The target is a SurA N-terminal domain-containing protein from Actinomycetota: MSAVAVVGALAGCSAKPGVAATVNGQEISTQEVATTISDFEPLSGDIAASAVLNELVLEPIYLKVAEKYDVAVSVDDAKSAIASAFEGQTTIPDSAGTIAIARFELTANKISESTDASAIAEEIAAELKAASISVNPRFGTFDPETASVTSVVTSPTTPAWQFATATPTATATPTQ

The starting binder is a nanobody (VHH) of 112 residues: EVQLVESGGGLVQAGGSLRLSCVASGIKFISVTMAWYRQPPGNERDWVATIRPLSTSYADSVKGRFTVSRDNAKNTLYLQMNSLEPEDTATYYCWDFFFDIWGQGTLVTVSS

In silico complex, binder last:
């Protein structure tokens, strides 16, 4: 007798190939996440996909409310901030994900300095509660209470502080 | 390269106060989500407080006594520590969520 498949998550139908998340019907691709990770590598080394995805998920919600209150940072200002941050690098990134991250970071700072900060925060919380957000479980889970994507940490034998330039260790020869 | 540098630690009597600073350098804009952790002597690194764009959160052991804040113009994260207890003795680290980087730490010693 075959076992019956366990009832899976009803995470909506956003587990399409190549989709990392959806936010109110807008897709965030796994390639966008990967490109963004690669873009930031010269500044800090390897950043976590869940950290990138967390900000890409929040960005459209923050921008929607920030635009209403005239505190949204423009794409052009985000591009200028990226150029400043990458000064001295051989390539200045212009990917959609990297622009969205910079725009999110700058807009969130502008919100925190606004006299409307409390009202904006209430509207963003309401928008997050009302939003249809789906995250590919490969990247983590979205928790609307903390407004964050949290990763599943899968570190087999290497502590997080020793992440990763390690070469494979030799295996011991088995006795016969 | 993005770096974090903590300062403001030192020796303080129980019941006293300190303010820690964490300055971000090597970047012209600051990450909106950052945290403070601490490592007591001989123990694991423990979460203390997180600042997010629209919220702050605290470990139960510091709630009401510690306040996290930031000054975006100075790229600086702060931890105001009041009503200090000997159990607060630790090396305090700041952490940047997006870049996943840590500072070198600043030692706080609370004497009875």
């Amino acid at each position: 007798m075959s076992a019956v498949a366990v009832v899976g998550a009803l995470a909506g139908c956003s587990a399409k190939p190549g989709v990392a998340a959806t936010v109110n019907g807008q897709e965030i691709s796994t390639q966008e996440v990967a490109t963004t990770i690669s873009d930031f590598e010269p500044l800090s080394g390897d950043i976590a996909a869940s950290a990138v995805l967390n900000e890409l998920v929040l960005e459209p919600i923050y921008l929607k409310v920030a635009e209403k209150y005239d505190v949204a940072v423009s794409v052009d200002d985000a591009k200028s901030a990226i150029a400043s941050a990458f000064e001295g690098q051989t390539t200045i990134p212009d990917s959609a994900g990297t622009i969205a991250i910079a725009r999110f970071e700058l807009t969130a700072n502008k919100i925190s300095e606004s006299t409307d900060a409390s009202a904006i925060a209430e509207e963003i919380a309401a928008e997050l509660k009302a939003a249809s957000i789906s995250v590919n479980p490969r990247f983590g889970t979205f928790d609307p209470e903390t407004a964050s994507v949290t990763s599943v940490v899968t570190s087999p034998t290497t502590p997080a502080w020793q992440f990763a330039t390690a070469t494979p260790t030799a295996t011991a020869t088995p006795t016969q | 390269e993005v770096q974090l540098v903590e300062s403001g630690g030192g020796l303080v009597q129980a019941g006293g106060s300190l303010r820690l600073s964490c300055v971000a350098s090597g970047i012209k804009f600051i990450s909106v989500t950052m945290a403070w952790y601490r490592q007591p002597p001989g123990n694991e690194r423990d979460w203390v407080a997180t600042i997010r764009p629209l919220s702050t959160s605290y470990a139960d052991s510091v709630k009401g006594r510690f306040t996290v804040s930031r000054d975006n113009a100075k790229n600086t994260l702060y931890l105001q520590m009041n009503s200090l207890e000997p159990e607060d003795t630790a090396t305090y680290y700041c952490w940047d969520f997006f870049f996943d980087i840590w500072g070198q730490g600043t030692l706080v010693t609370v004497s009875s």

The site is largely helical. The binder's CDR3 lies against a mostly nonpolar patch around target F40, I47, A51, V52 and I101. CDR1 runs from target A81, S84 and A85 to the helix carrying E105, A108 and N109, while CDR2 reaches target Y62, A121 and I124. Residues are numbered sequentially along each chain, with no antibody numbering scheme.

All structures and binding effects here are model predictions, not experimental findings. Each candidate is made from, and compared with, the best design so far, which we call the template.

We begin with F29L and I30K in CDR1. Binder F29 rests against target A81, A85 and E105, while I30 only grazes target E105 and N109. With these mutations, the binder is predicted to hold the target far more loosely. No reliable pose emerges, so there are no new contacts to inspect. Losing the aromatic ring may be costly, as may the added charge, but the two cannot be separated. The template stays.

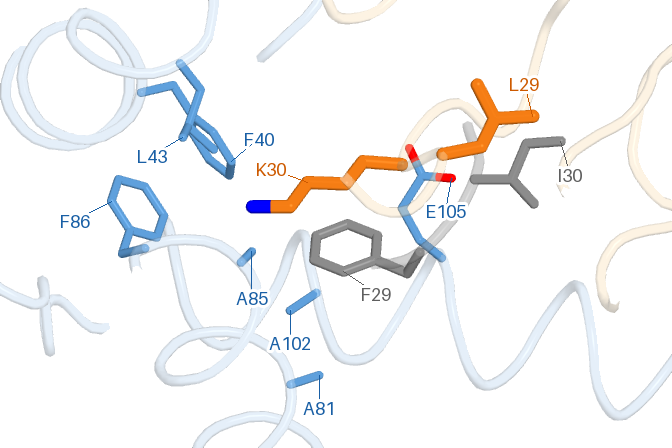
F29L and I30K laid onto the template's pose near target A81, A85 and E105, with old side chains in gray, new ones in orange and target residues in blue. Only one of the repeated predictions is pictured each time, with dashes for its possible hydrogen bonds; the text counts only contacts that most of the models share.

Next is S31Y, at a small CDR1 residue that makes only slight contact with target E105. This variant is predicted to be strongly affinity-lowering. It has no dependable placement on the target. A bulky, rigid ring may not fit where the serine sits, and we discard it.

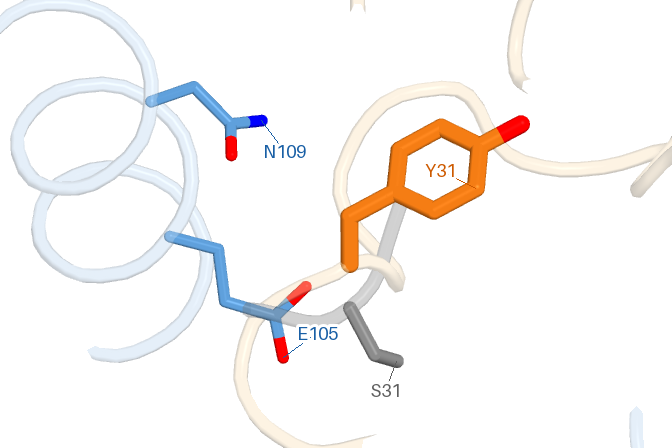
S31Y beside target E105 and N109.

F98Y adds a hydroxyl in CDR3, where binder F98 nestles among target F40, I47, A51, V52, E55 and I101. In the model, the variant behaves as a severely compromised binder, and its position on the target becomes uncertain. The likely explanation is that this mostly nonpolar pocket has no room for the hydroxyl, or cannot repay the cost of stripping water from it. The template keeps F98.

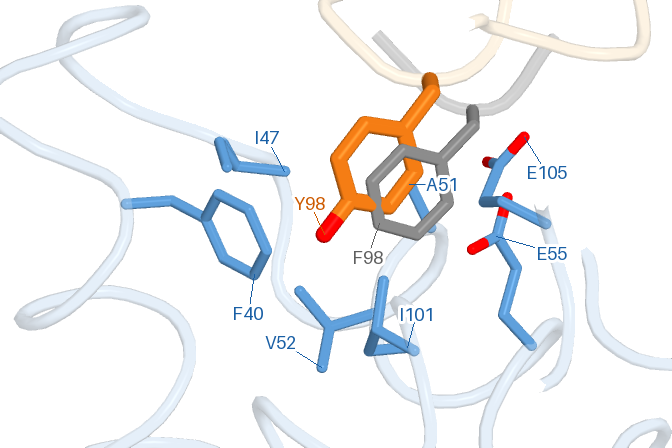
F98Y among target F40, I47, A51, V52, E55 and I101.

The next candidate combines F29V, S31R, P53L and F98K. Binder F29, S31 and F98 sit as just described, and P53 in CDR2 leans on target Y62 and A108. With this set, the predicted interaction is undermined. The binder adopts a different pose. V29 has no stable contact, R31 lies against target D46 and hydrogen-bonds to its backbone, and K98 hydrogen-bonds to target S50. Binder L53 now meets target F40, I47 and I101, with a backbone hydrogen bond to E105. Plausibly the charged lysine avoids the nonpolar patch and leucine takes its place, though no single mutation can be blamed. None is kept.

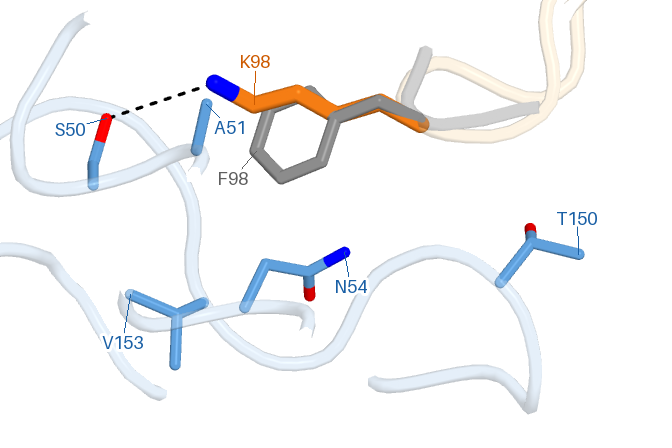
F98K, with the old binder laid onto the new pose, near target S50, A51 and N54.

Now take F29S, I30V, L54E and F98V. Besides shrinking the CDR1 residues by target E105 and the CDR3 ring in the pocket, this replaces binder L54, which touches target Y62, A121 and I124. Should these mutations be adopted, the target is expected to be held far more weakly. The model settles on no convincing complex. Removing aromatic surface while putting a charge against nonpolar residues could each contribute, and the template is unchanged.

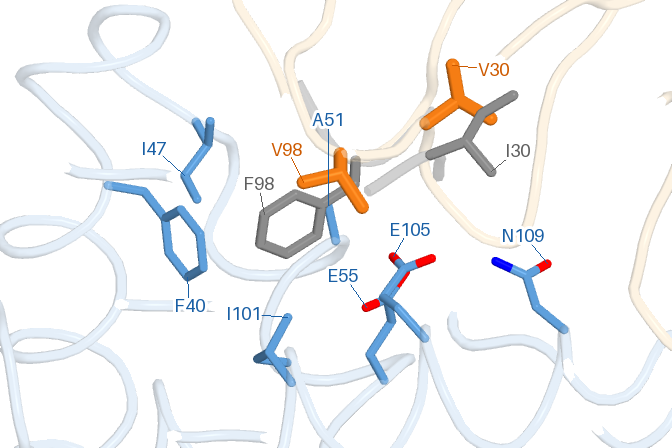
F98V and I30V laid onto the template's pose, near target F40, I47, I101, E105 and N109.

F29Y and F97Y each add a hydroxyl to a ring. Binder F29 contacts target A81, A85 and E105, and F97 contacts target A51 and N54. The pair strengthens predicted binding. Y29 now lies against target E105 and L106, and Y97 against target A51 and W161. Binder R52 and P53 pick up target T150, while L54 loses target I124. These rings probably sit in more polar or exposed surroundings than F98, where a hydroxyl is easier to accommodate. This candidate alone cannot divide the credit, and both tyrosines enter the template.

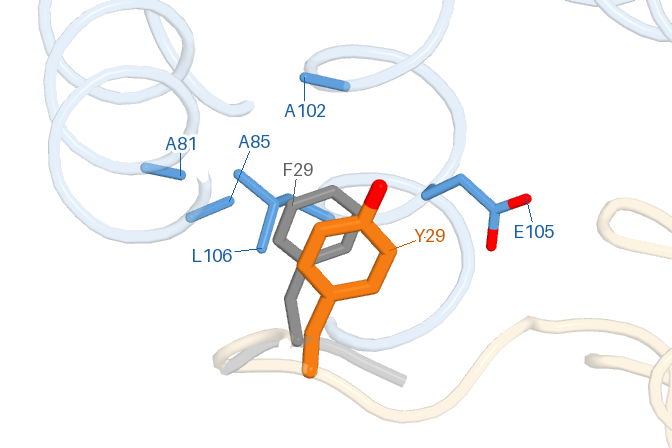
F29Y with target A81, A85, A102, E105 and L106.

G26L places a side chain on a CDR1 glycine that just brushes target A85. The resulting binder is predicted to bind about as well as the template. Leucine likewise only brushes A85. The pose shifts, and binder Y29 loses its contacts with target E105 and L106, while I30 loses a backbone hydrogen bond to target N109. The contacts do not explain why those losses cost so little. With nothing gained, G26 stays.

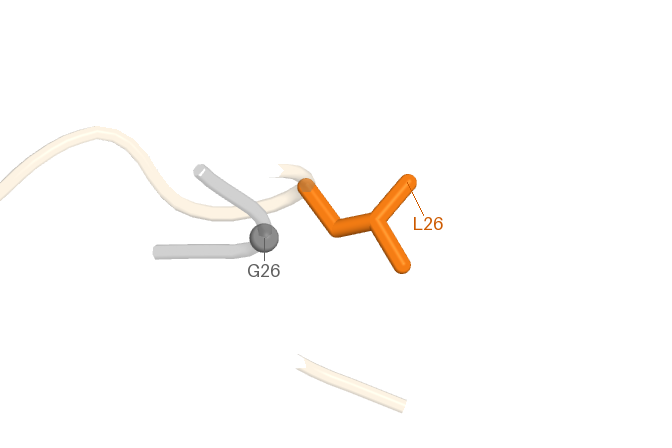
G26L, with no target residue close enough to be drawn.

F99H alters the CDR3 ring that rests on target F40 and S44. The model marks this variant as strongly affinity-lowering and cannot place it with confidence. Histidine is also aromatic, but it is smaller and more polar, so it is probably a poorer partner for target F40. The template retains F99.

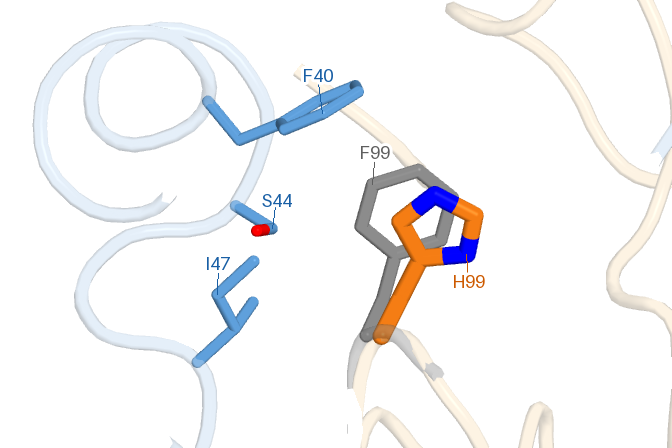
F99H laid onto the template's pose, beside target F40, S44 and I47.

Y97F removes the hydroxyl from the binder tyrosine that touches target A51 and W161, leaving Y29 in place. The variant behaves, in prediction, as a much poorer binder, with no trustworthy pose. This isolates position 97: its hydroxyl matters, at least alongside Y29. A polar interaction is a reasonable guess, although the template shows no hydrogen bond from Y97 to the target at this stage. We keep the tyrosine.

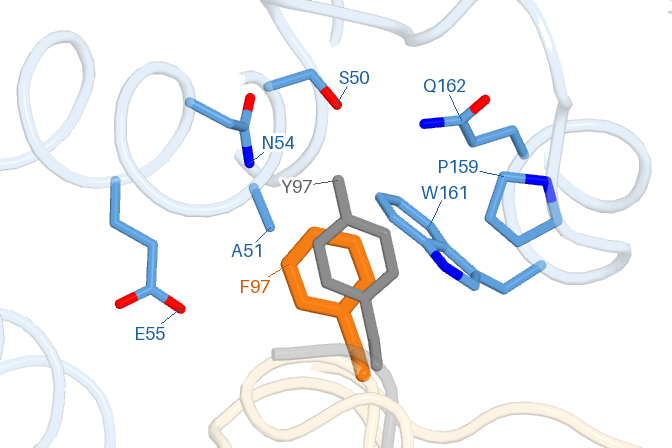
Y97F laid onto the template's pose, near target A51, N54 and W161.

Y29K exchanges the ring lying against target E105 and L106 for a flexible, positively charged chain. With this mutation, the modelled interaction is undermined. K29 still touches L106 but forms no salt bridge with E105. The pose shifts, and the hydrogen bonds to target N109 from binder R70 and the I30 backbone disappear. The tyrosine may brace the loop in a way lysine cannot, so a nearby opposite charge is not enough. Y29 remains.

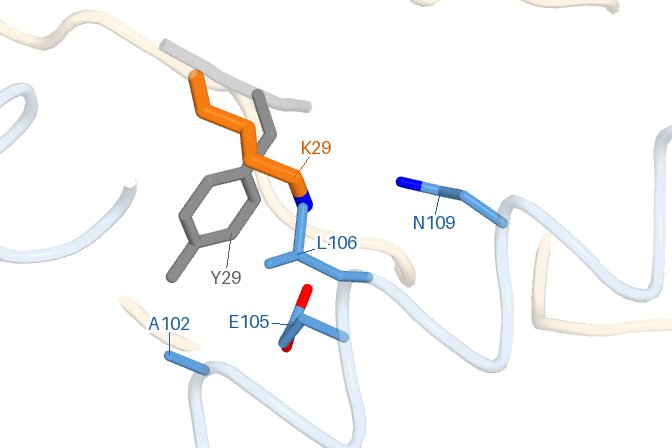
Y29K near target A102, E105, L106 and N109.

V32P changes a CDR1 residue that touches target E105 and A108 and makes a backbone hydrogen bond to E105. Should it be adopted, the target is predicted to be held more tightly. Proline keeps the contacts with E105 and A108 but, lacking an amide hydrogen, gives up that bond. Binder Y29 gains a hydrogen bond to target E105, while R70 loses its bond to target N109. Proline's restricted backbone may hold the loop in a shape that suits this helix. P32 joins the template.

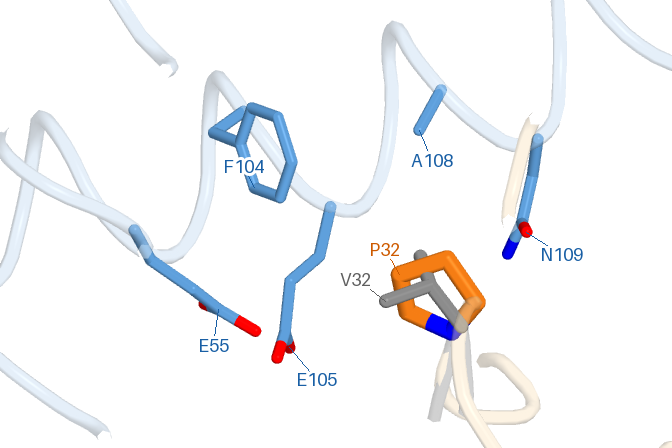
V32P with target F104, E105, A108 and N109.

P53G removes the CDR2 proline ring that leans on target Y62 and A108. This weakens predicted binding. Glycine makes only a glancing contact with target S112, the pose shifts, and binder L54 leaves target Y62 and A121 for S112 and A117. The proline likely supplies both nonpolar surface and the stiffness that positions its neighbor. It stays in the template.

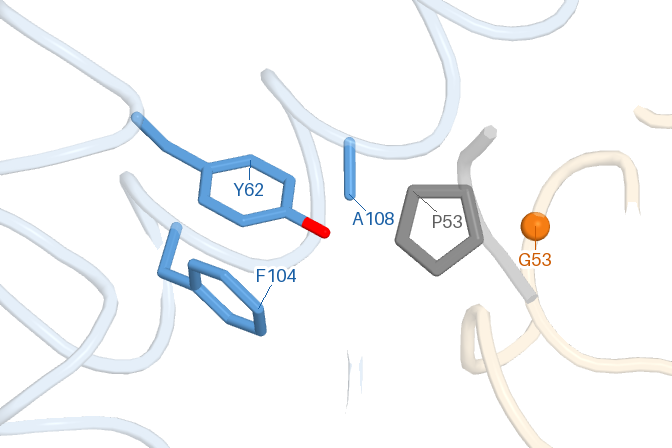
P53G near target Y62, F104 and A108.

K28T shortens a CDR1 side chain that, in the current template, lies against target S84. The new binder is predicted to grip the target more tightly. Threonine keeps the S84 contact, and a shift in pose brings binder Y29 against target A81. A compact residue may let the loop settle better on this helix of small side chains, though the contacts offer only a modest clue. T28 is carried forward.

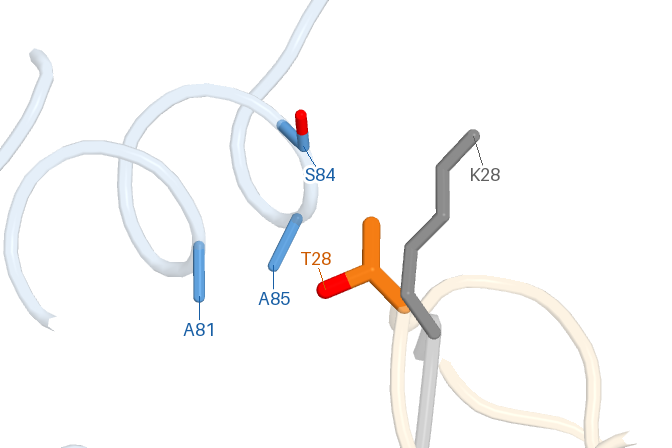
K28T beside target A81, S84 and A85.

Consider T28Y, R52K, F98Y and F99V together. Binder T28 touches target S84, R52 skims target F163, F98 fills the nonpolar pocket, and F99 rests on target F40 and S44. This variant is computed to be strongly affinity-lowering, and no credible pose is found. F98Y was already very damaging alone in the starting binder, and valine removes the neighboring ring, so CDR3 is the natural suspect. We learn little about positions 28 and 52, and the template stands.

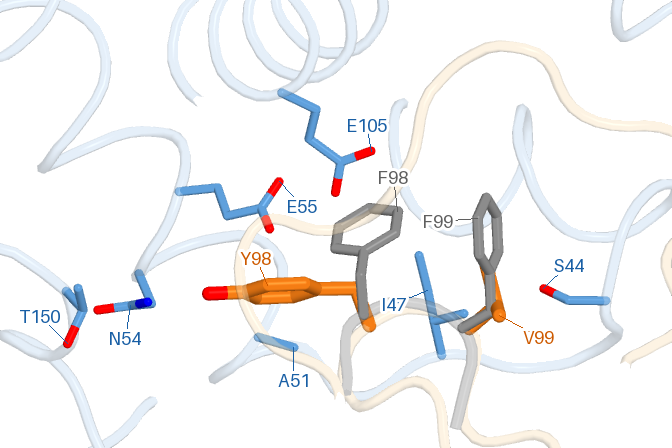
F98Y and F99V laid onto the template's pose, near target S44, I47, A51 and E55.

Another candidate carries I30P, S31K, T50N and L54T. The backbone of binder I30 hydrogen-bonds to target N109, and S31 lightly touches target E105 and N109. Binder T50 contacts target F163, and L54 contacts target Y62, A121 and I124. In the model, this variant behaves as an improved binder, with a shifted pose. P30 keeps the backbone bond and also rests against N109, while K31 forms a salt bridge with E105. N50 has no lasting contact, T54 keeps Y62 and A121, and binder T28 gains a hydrogen bond to target S84.

A stiffer loop and a well-placed charge are plausible reasons, but no mutation is isolated. Unlike the tyrosine tried at position 31, lysine is slender and complements E105. Arginine there did not make this bridge, though it came with other mutations and another pose. All four mutations enter the template.

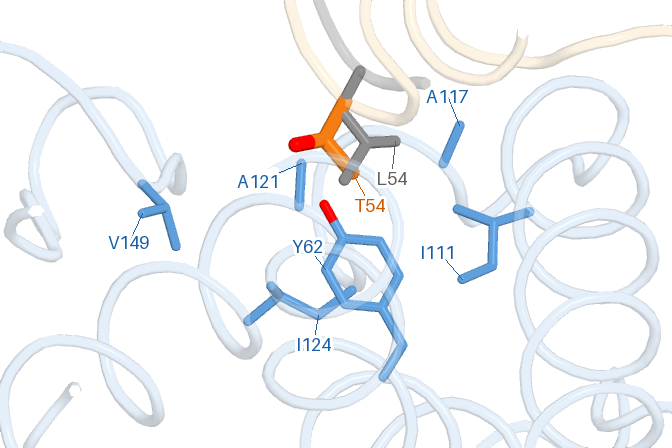
L54T near target Y62, A121 and I124.

Now we combine Y29W, P53K, S55R and W95L. Binder Y29 hydrogen-bonds to target E105 and lies against E105 and L106, and P53 leans on target Y62 and A108. Binder S55 and W95 have no consistent target contact. With these mutations, the predicted interaction is severely undermined, and the binder has no well-defined placement. Losing the tyrosine hydroxyl and the CDR2 proline may both hurt, and replacing W95 could disturb the binder's own structure. The template is unchanged.

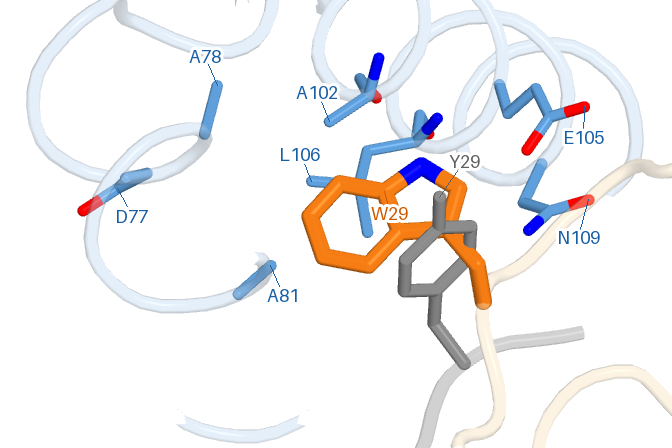
Y29W laid onto the template's pose, near target A81, E105, L106 and N109.

The best design overall therefore carries K28T, F29Y, I30P, S31K, V32P, T50N, L54T and F97Y: EVQLVESGGGLVQAGGSLRLSCVASGITYPKPTMAWYRQPPGNERDWVANIRPTSTSYADSVKGRFTVSRDNAKNTLYLQMNSLEPEDTATYYCWDYFFDIWGQGTLVTVSS

It is predicted to bind far better than the starting binder, with a confidently modelled interface. Here Y97 hydrogen-bonds to target N54, which offers a possible reason for the value of its hydroxyl. Binder R52 bonds to the backbone of target T146. The framework takes part too: V2 pairs its backbone with that of target L43, W47 touches target T165 and P168, and N72 hydrogen-bonds to target E113.

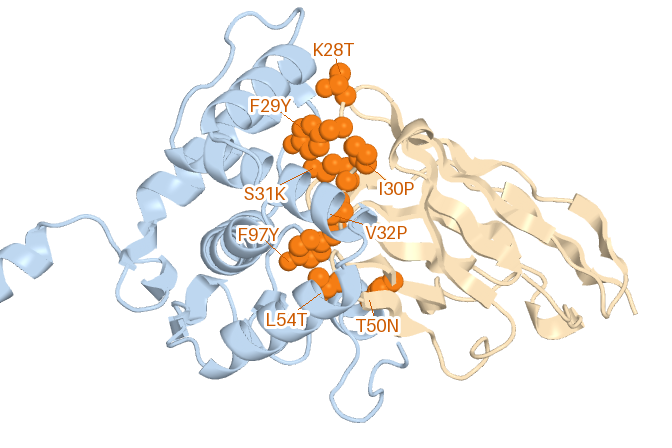
The final complex, with the target in pale blue, the binder in pale orange and the side chains that differ from the start as orange spheres.

For this target, the predictions favor an aromatic CDR3 with carefully placed polarity: phenylalanine at binder position 98 for the pocket around target F40, I47 and I101, phenylalanine at 99 against target F40, and tyrosine at 97 beside target A51 and N54. In CDR1 they favor a compact threonine at 28 by target S84, tyrosine at 29 against target E105 and L106, and proline at 32. Proline at 30 and a lysine at 31 that pairs with target E105 are supported only as part of a group. In CDR2 they favor proline at 53 against target Y62 and A108, with leucine or threonine accommodated at 54.

The same predictions argue against more polar rings at binder positions 98 and 99, removing the hydroxyl at 97, lysine at 29, a bulky ring at 31 and glycine at 53.